# A helical minibinder on a YdhG-like domain

The surface covered by this minibinder belongs to a YdhG-like domain-containing protein from Bacteroidota. Its strands display aromatic and methionine side chains, while the bordering loops add a tyrosine, basic residues and backbone groups available for hydrogen bonding.

Target sequence: MKTLADHYLSLQEPHKSCLLALRDIILSLDPDITHELKYGMPFFCYKGKMFCYLWIHKSYDQPYIGIVEGKHLTHPLLITEKRARMKIMLLDSDQDLPLSLIKDILYQAIQLYKDGTIAIPNKKSK

Starting binder: MFSSVEEIVDHYVKELERLWRKNGGRLTPEELERIKREVRRYARSKDDYQMAIDMLREYVENQLQ

Predicted complex (target, then binder):
């Protein structure tokens, strides 16, 4: 079985450094965030419930942050494409990360869980 | 239409495997079984199944080309 560590070790530059930085940023946002593979992809969970993930958009060749409950958020940088629920924010590996913007969007996403818009069950999520 | 979680998983996996083959790729048996387990473990509603399919599509598209 592929591990989370195996996933990050397999990444290639210039995306690898960007995704590692994004991982550290996301883990820093709240002490209740955990990180694990789900669907073969690096997910972050807030109190055991999936809230975002990191991936690479094949067509654009860009890393992105996927917001699980994206349909509850409206922001010019969040796009849907063919997704029914999730939205993504594309990032440029060759530029400095727009840290304030990333954190603002991620705090809005976490707030959905904190204010009860997204129910958090009794932590039987795995 | 579907009477069990397993039927739903089988339906969606077959559809995406077919799309993967049309695009010149193929899931390994191990990847396929892992994806089935993930869908079965976490999918409890129509929205959960749809999210699992969206995630599978994103995974498969990343593995092609």
């Amino acid at each position: 079985m592929k591990t989370l560590a195996d996933h990050y070790l397999s990444l290639q530059e210039p995306h690898k450094s960007c995704l590692l930085a994004l991982r550290d940023i996301i883990l820093s946002l709240d002490p209740d965030i955990t990180h694990e593979l789900k669907y073969g992809m690096p997910f972050f969970c807030y109190k055991g419930k999936m809230f975002c993930y990191l991936w690479i958009h094949k067509s654009y060749d860009q890393p992105y942050i996927g917001i699980v409950e994206g349909k509850h958020l409206t922001h010019p940088l969040l796009i849907t494409e063919k997704r029914a629920r999730m939205k993504i924010m594309l990032l440029d590996s060759d530029q400095d990360l727009p840290l304030s913007l990333i954190k603002d969007i991620l705090y809005q996403a976490i707030q959905l869980y904190k204010d009860g818009t997204i129910a958090i069950p009794n932590k039987k999520s795995k | 239409m579907f009477s069990s979680v397993e039927e739903i998983v089988d339906h969606y996996v077959k559809e995406l495997e077919r799309l993967w083959r049309k695009n010149g790729g193929r899931l390994t048996p191990e990847e396929l079984e892992r994806i089935k387990r993930e869908v079965r473990r976490y999918a409890r509603s129509k929205d959960d199944y749809q999210m699992a399919i969206d995630m599978l599509r994103e995974y498969v598209e990343n593995q092609l080309q």

All structures and binding outcomes here are computational estimates, and none has been measured.

At the start, the binder's third helix lays M55 against target Y39, M41, F43, Y53 and M86. Binder E58 hydrogen-bonds to target Y53 and Y64 and pairs with R83, while the second helix rests on target Y39. Each mutant is compared with the reference, the best design so far, and its substitutions carry forward only if it ranks higher.

## D48W/E58I/N62W

Against D48W/E58I/N62W, the reference has the predicted binding advantage. Hydrophobic side chains replace the acids that paired with target R85 and R83, and the amide bonded to its I56 backbone. These losses may matter, although the mutant's placement is uncertain.

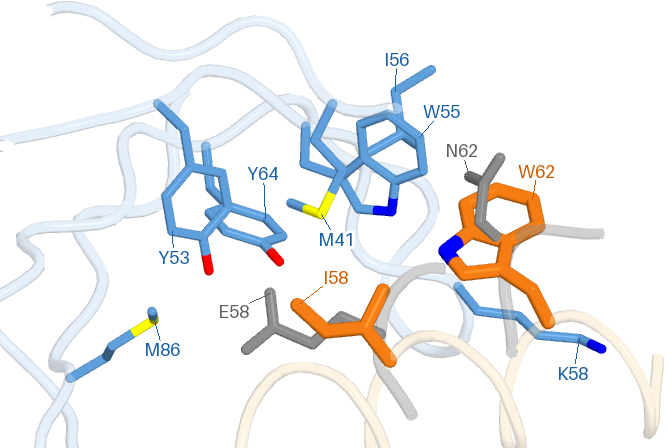
E58I/N62W near target Y53, W55 and Y64, with old side chains gray, new ones orange and target residues blue. Only one of the repeated predictions is pictured each time, with dashes for its possible hydrogen bonds; the text goes by what most predictions agree on, which may be fewer bonds.

## D54W

D54W seems inconsequential for predicted binding. A hydrogen bond to the target's A84 backbone gives way to packing against K82, R83 and M86, and binder E58 loses its bond to target Y53. Gains and losses may cancel.

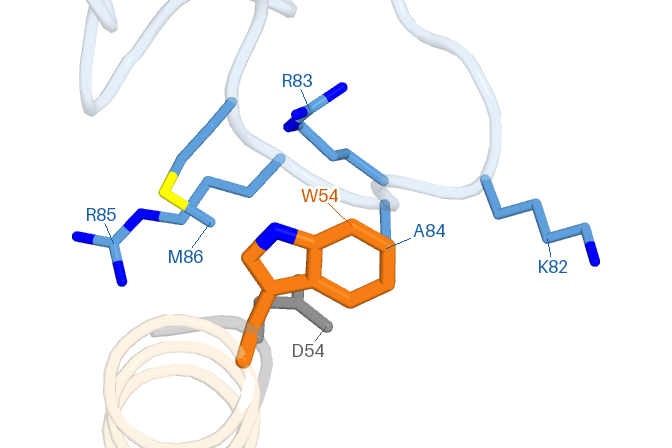
D54W beside target K82 through M86.

## D48L/D54N/E58R

Predicted affinity decreases with D48L/D54N/E58R. No reliable pose emerges, but removing three acids and adding an arginine plausibly suits the target's basic R83 and R85 poorly.

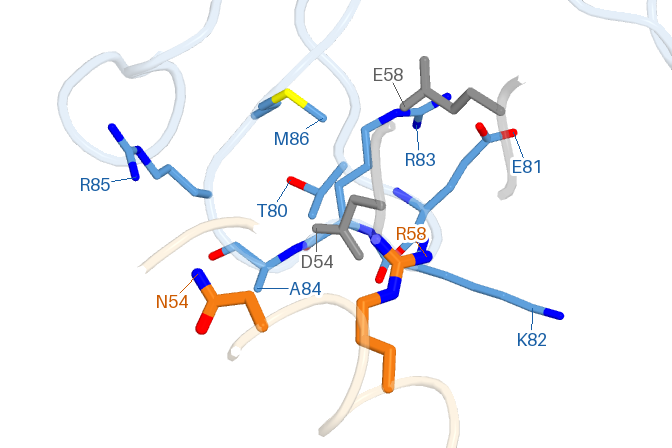
D54N/E58R laid onto the earlier pose, near target R83, A84 and R85.

## E38L

Between E38L and the reference, computed binding favors the reference. The glutamate lay against target Y39. Leucine could in principle do likewise, and without a dependable pose the loss remains unexplained.

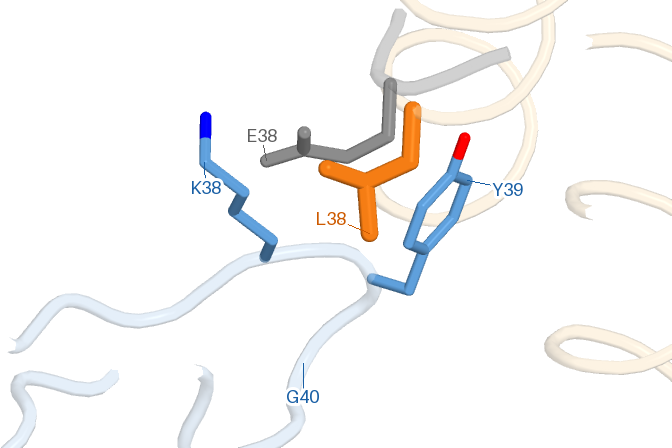
E38L laid onto the earlier pose, beside target K38, Y39 and G40.

## R41H/D47L/M51R/E61Q

R41H/D47L/M51R/E61Q appears unfavorable to modelled binding. Of the residues replaced, only M51 was well engaged, against target M50, R85 and M86. Arginine may be ill suited to that nonpolar and basic setting, though the new contacts are unresolved.

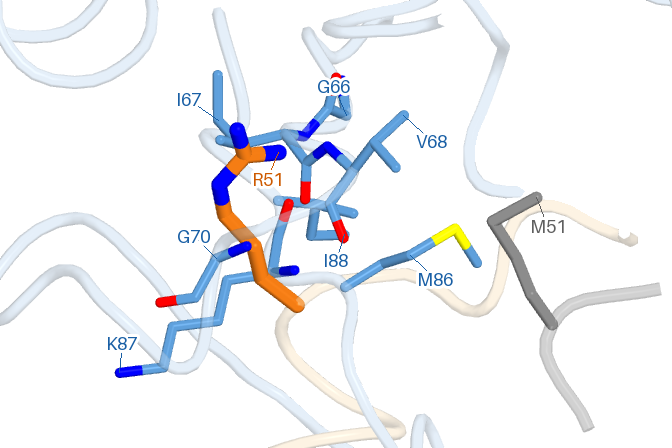
M51R laid onto the earlier pose, near target V68 and M86.

## Y42L/Q50R/R57M/L64P

Expected affinity falls after Y42L/Q50R/R57M/L64P, and the mutant cannot be placed with confidence. Binder Y42 rested on target Y39, and the binder's L64 backbone bonded to target K58. Proline might distort that helix end, but its effect is not isolated.

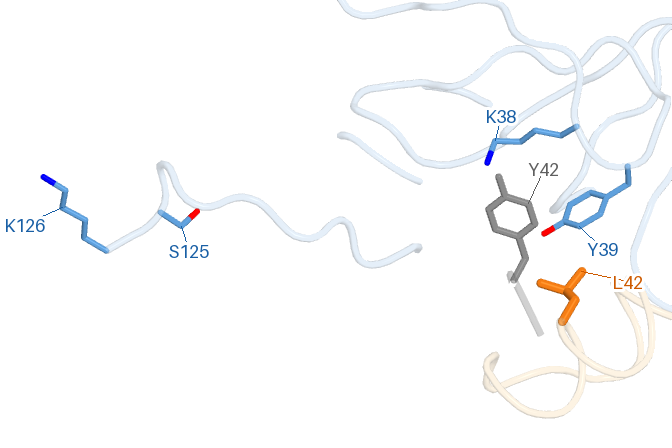
Y42L near target K38 and Y39.

## E38F/R41H/D54L/Y59E

E38F/R41H/D54L/Y59E trails the reference in predicted binding. Leucine cannot keep the side-chain bond to target A84, and a charge replaces the ring that covered target G40, M41 and W55. Either could contribute, but the new geometry is uncertain.

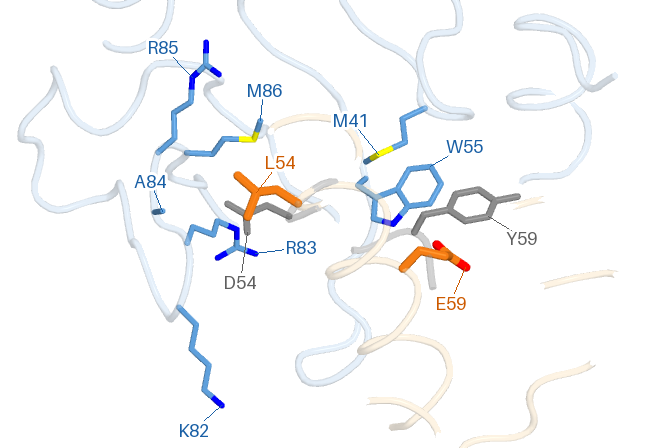
D54L/Y59E with target M41, W55 and A84.

## V39M/M51G/M55R/N62Q

V39M/M51G/M55R/N62Q looks detrimental to computed binding and yields no trustworthy pose. Both binder methionines that met target M86 disappear. Glycine probably leaves a gap, while arginine brings charge to a largely nonpolar patch.

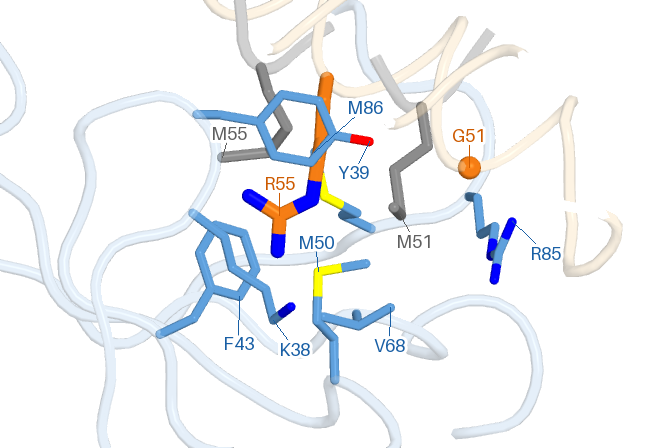
M51G/M55R laid onto the earlier pose, near target Y39, F43 and M86.

## Q50E

Predicted affinity is maintained with Q50E. The glutamine only grazed target A84, which fits a neutral outcome, although the glutamate cannot be reliably located.

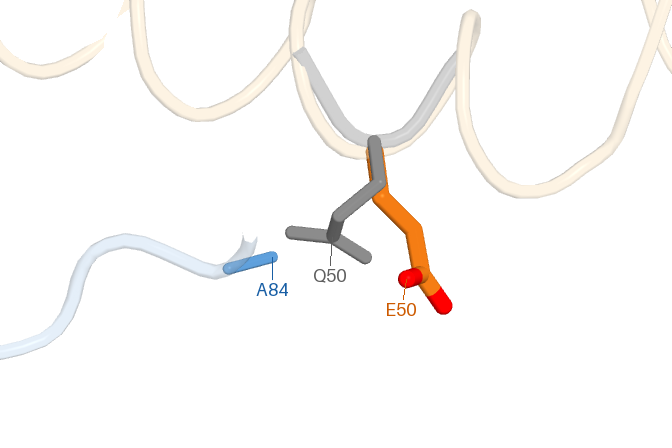
Q50E beside target A84.

## V13I/Q50E/M55L

V13I/Q50E/M55L has the predicted binding advantage and becomes the reference. Binder L55 keeps the methionine's partners, E50 still grazes target A84, and I13 has no steady contact. Elsewhere, binder D47 gains a salt bridge to target K71, and binder Q65 meets target K58. The less flexible leucine may fill its site at lower entropic cost, but no substitution can be credited alone.

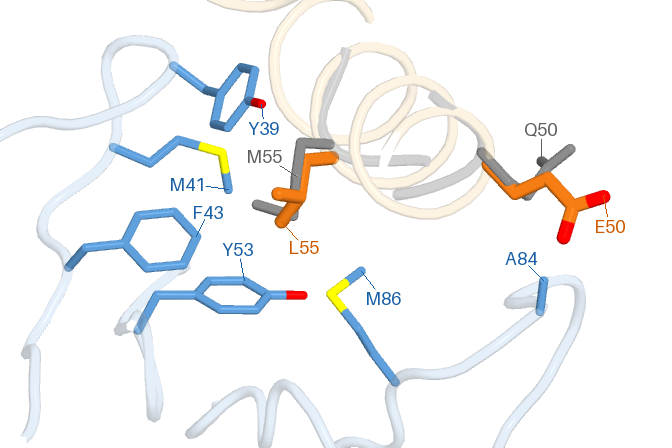
Q50E/M55L with target F43, Y53, A84 and M86.

## D47Q/D48Q/M51F/D54W

D47Q/D48Q/M51F/D54W seems strongly unfavorable to predicted binding, leaving the pose undetermined. Glutamines cannot preserve the salt bridges to target K71 and R85. Since D54W alone was tolerated earlier, lost charge or the combined bulk of two rings near target M86 is a likelier cause.

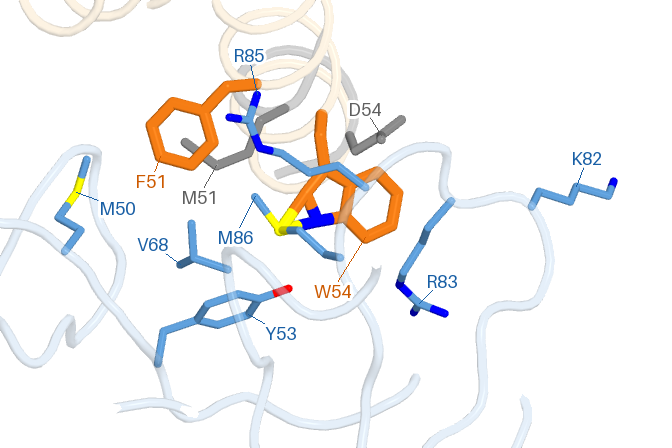
M51F/D54W among target V68, R83, R85 and M86.

## Y42Q

Computed affinity increases greatly with Y42Q, which is carried forward. The tyrosine lay against target K38, whereas glutamine has no steady partner. The binder shifts, bringing V9 and I13 of its first helix onto target Y39 and giving up the salt bridges of its D47 and D48. The benefit presumably comes from this new seating.

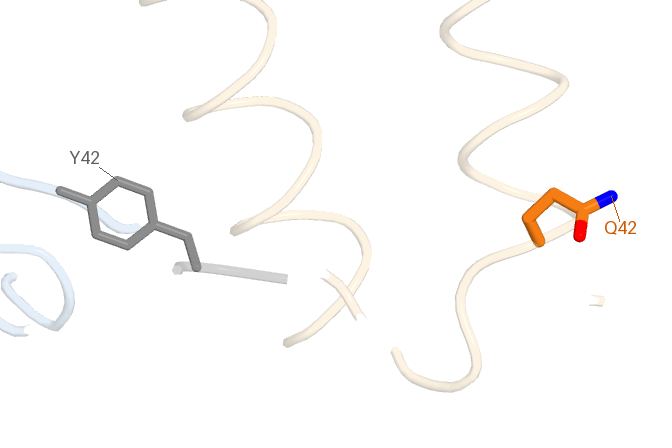
Y42Q, with the old binder laid onto the new pose.

## Q42Y/R44K/M51L/Q63F

Q42Y/R44K/M51L/Q63F leads in predicted binding and becomes the reference. At binder position 63, a hydrogen bond to the target's G40 backbone is traded for broader packing across G40, M41 and W55, a plausible source of the gain. Binder L51 stays on target V68 and exchanges R85 for M86. Binder K44 and the restored Y42 make no steady contact, so tyrosine itself seems tolerable in this pose.

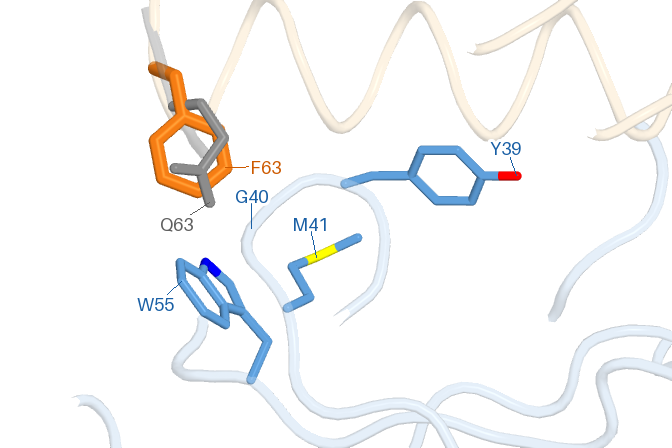
Q63F beside target G40, M41 and W55.

## E50D/D54F/N62Q/F63N

E50D/D54F/N62Q/F63N appears highly damaging to modelled binding, and the pose shifts. The shorter binder D50 loses the salt bridges to target K71 and R85. Binder F54 finds nonpolar partners but forfeits hydrogen bonds to the target backbone at A84, R85 and M86. Binder Q62 no longer hydrogen-bonds to target W55, and binder N63 disengages.

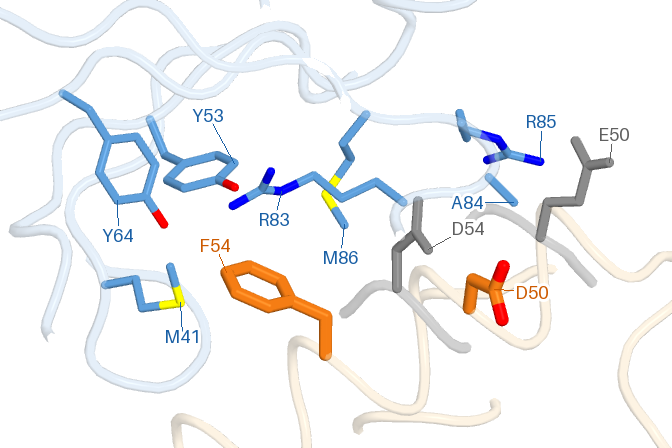
E50D/D54F near target Y53, A84, R85 and M86.

## D47Q/R57W/E58W/F63L

Expected affinity holds steady after D47Q/R57W/E58W/F63L. Binder W58 abandons polar bonds to target Y53, Y64 and R83 but covers G40, M41 and W55, from which binder L63 largely withdraws. Binder Q47 touches target R85 without a salt bridge. New packing may offset the polar losses.

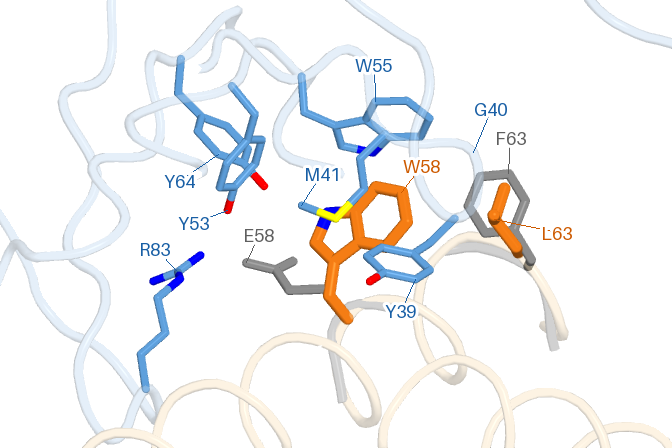
E58W/F63L with target G40, M41, Y53 and W55.

## V9L/E50D/Y59I

Against V9L/E50D/Y59I, the reference keeps the computed binding advantage. Binder positions 9 and 59 both stay on target Y39, but aspartate at 50 again fails to pair with target K71 and R85. Its shorter reach is a likely contributor.

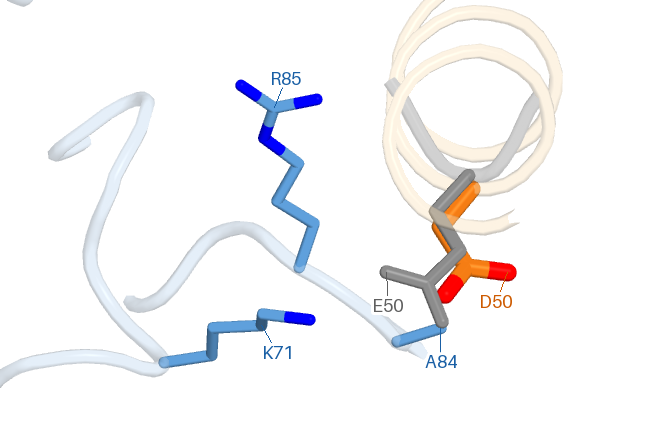
E50D with target K71, A84 and R85.

## D47N/L51F/N62E/F63E

D47N/L51F/N62E/F63E looks very unfavorable to predicted binding. Binder N47 hydrogen-bonds to target R85 in place of a salt bridge, and binder F51 adds contact with target M50. Both new glutamates lie against target W55, while position 63 loses target G40 and M41. Adjacent charges on this nonpolar surface may be costly to desolvate.

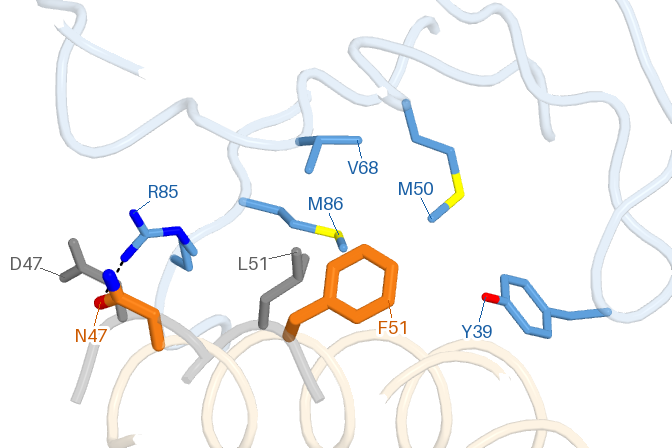
D47N/L51F near target M50, V68, R85 and M86.

## D10S/D47S/R57M/F63L

Predicted affinity rises with D10S/D47S/R57M/F63L, which becomes the reference. With binder E58 present, L63 now keeps the phenylalanine's partners, and binder N62 gains packing with target M41 and a hydrogen bond to Y64. The other new side chains contact little or nothing, and position 47 loses its salt bridge to target R85. The smaller leucine may let its neighbor settle, though its contribution is not isolated.

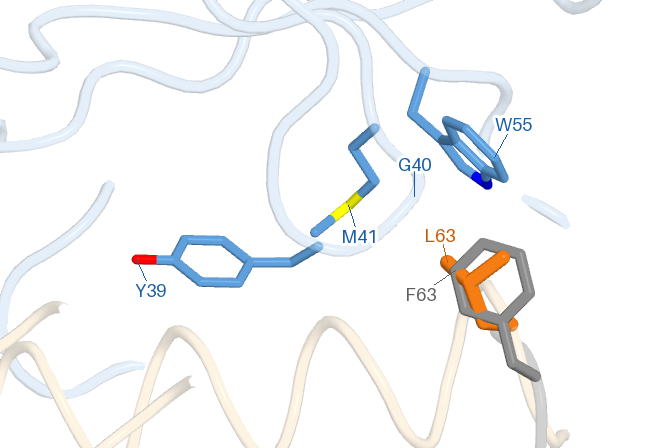
F63L beside target G40, M41 and W55.

## E6Y/D54S/E58F/L63N

E6Y/D54S/E58F/L63N falls far behind the reference in predicted binding and has no credible pose. It removes the acids that paired with target K38 and R83, the aspartate holding the target's A84–M86 backbone, and the leucine on target W55. The losses probably compound.

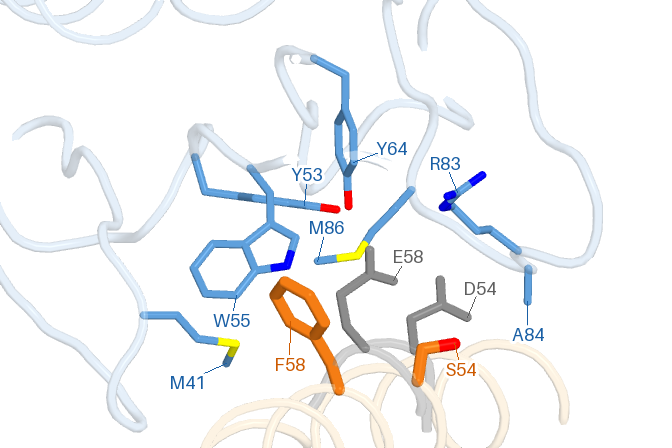
D54S/E58F with target Y53, Y64, R83 and A84.

## What the target asks of a binder

The best design overall is the mutant made by D10S/D47S/R57M/F63L. It has a confidently modelled interface and is predicted to bind far better than the start, from which it differs by D10S/V13I/R44K/D47S/Q50E/M51L/M55L/R57M/Q63L.

Final binder: MFSSVEEIVSHYIKELERLWRKNGGRLTPEELERIKREVRRYAKSKSDYELAIDLLMEYVENLLQ

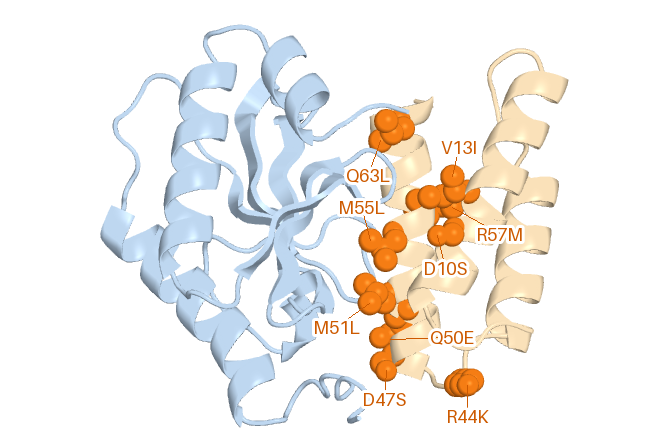
The final complex, with the target pale blue, the binder pale orange and side chains that differ from the start as orange spheres.

The predictions favor a pose in which the first and third helices carry the interface. Binder V9, I13 and Y59 gather on target Y39, and leucines at 51 and 55 cover target V68, F43 and M86. At binder position 63, leucine or phenylalanine suits target G40, M41 and W55, with a neutral asparagine alongside at 62.

Around this packing, the predictions favor well-placed acids: glutamate at 50 to reach target K71 and R85, aspartate at 54 to bond with the target's A84–M86 backbone, and glutamate at 6 opposite target K38. Glutamate at 58 links target Y53, Y64 and R83, although tryptophan is tolerated in one combination. These preferences seem to depend on the pose, since single substitutions at 50 and 54 make little difference in the starting design.

The changes to avoid, inferred from mutants with several substitutions, are shortening binder E50, removing several interface acids together, placing arginine at 51 or 55, and putting asparagine or glutamate at 63.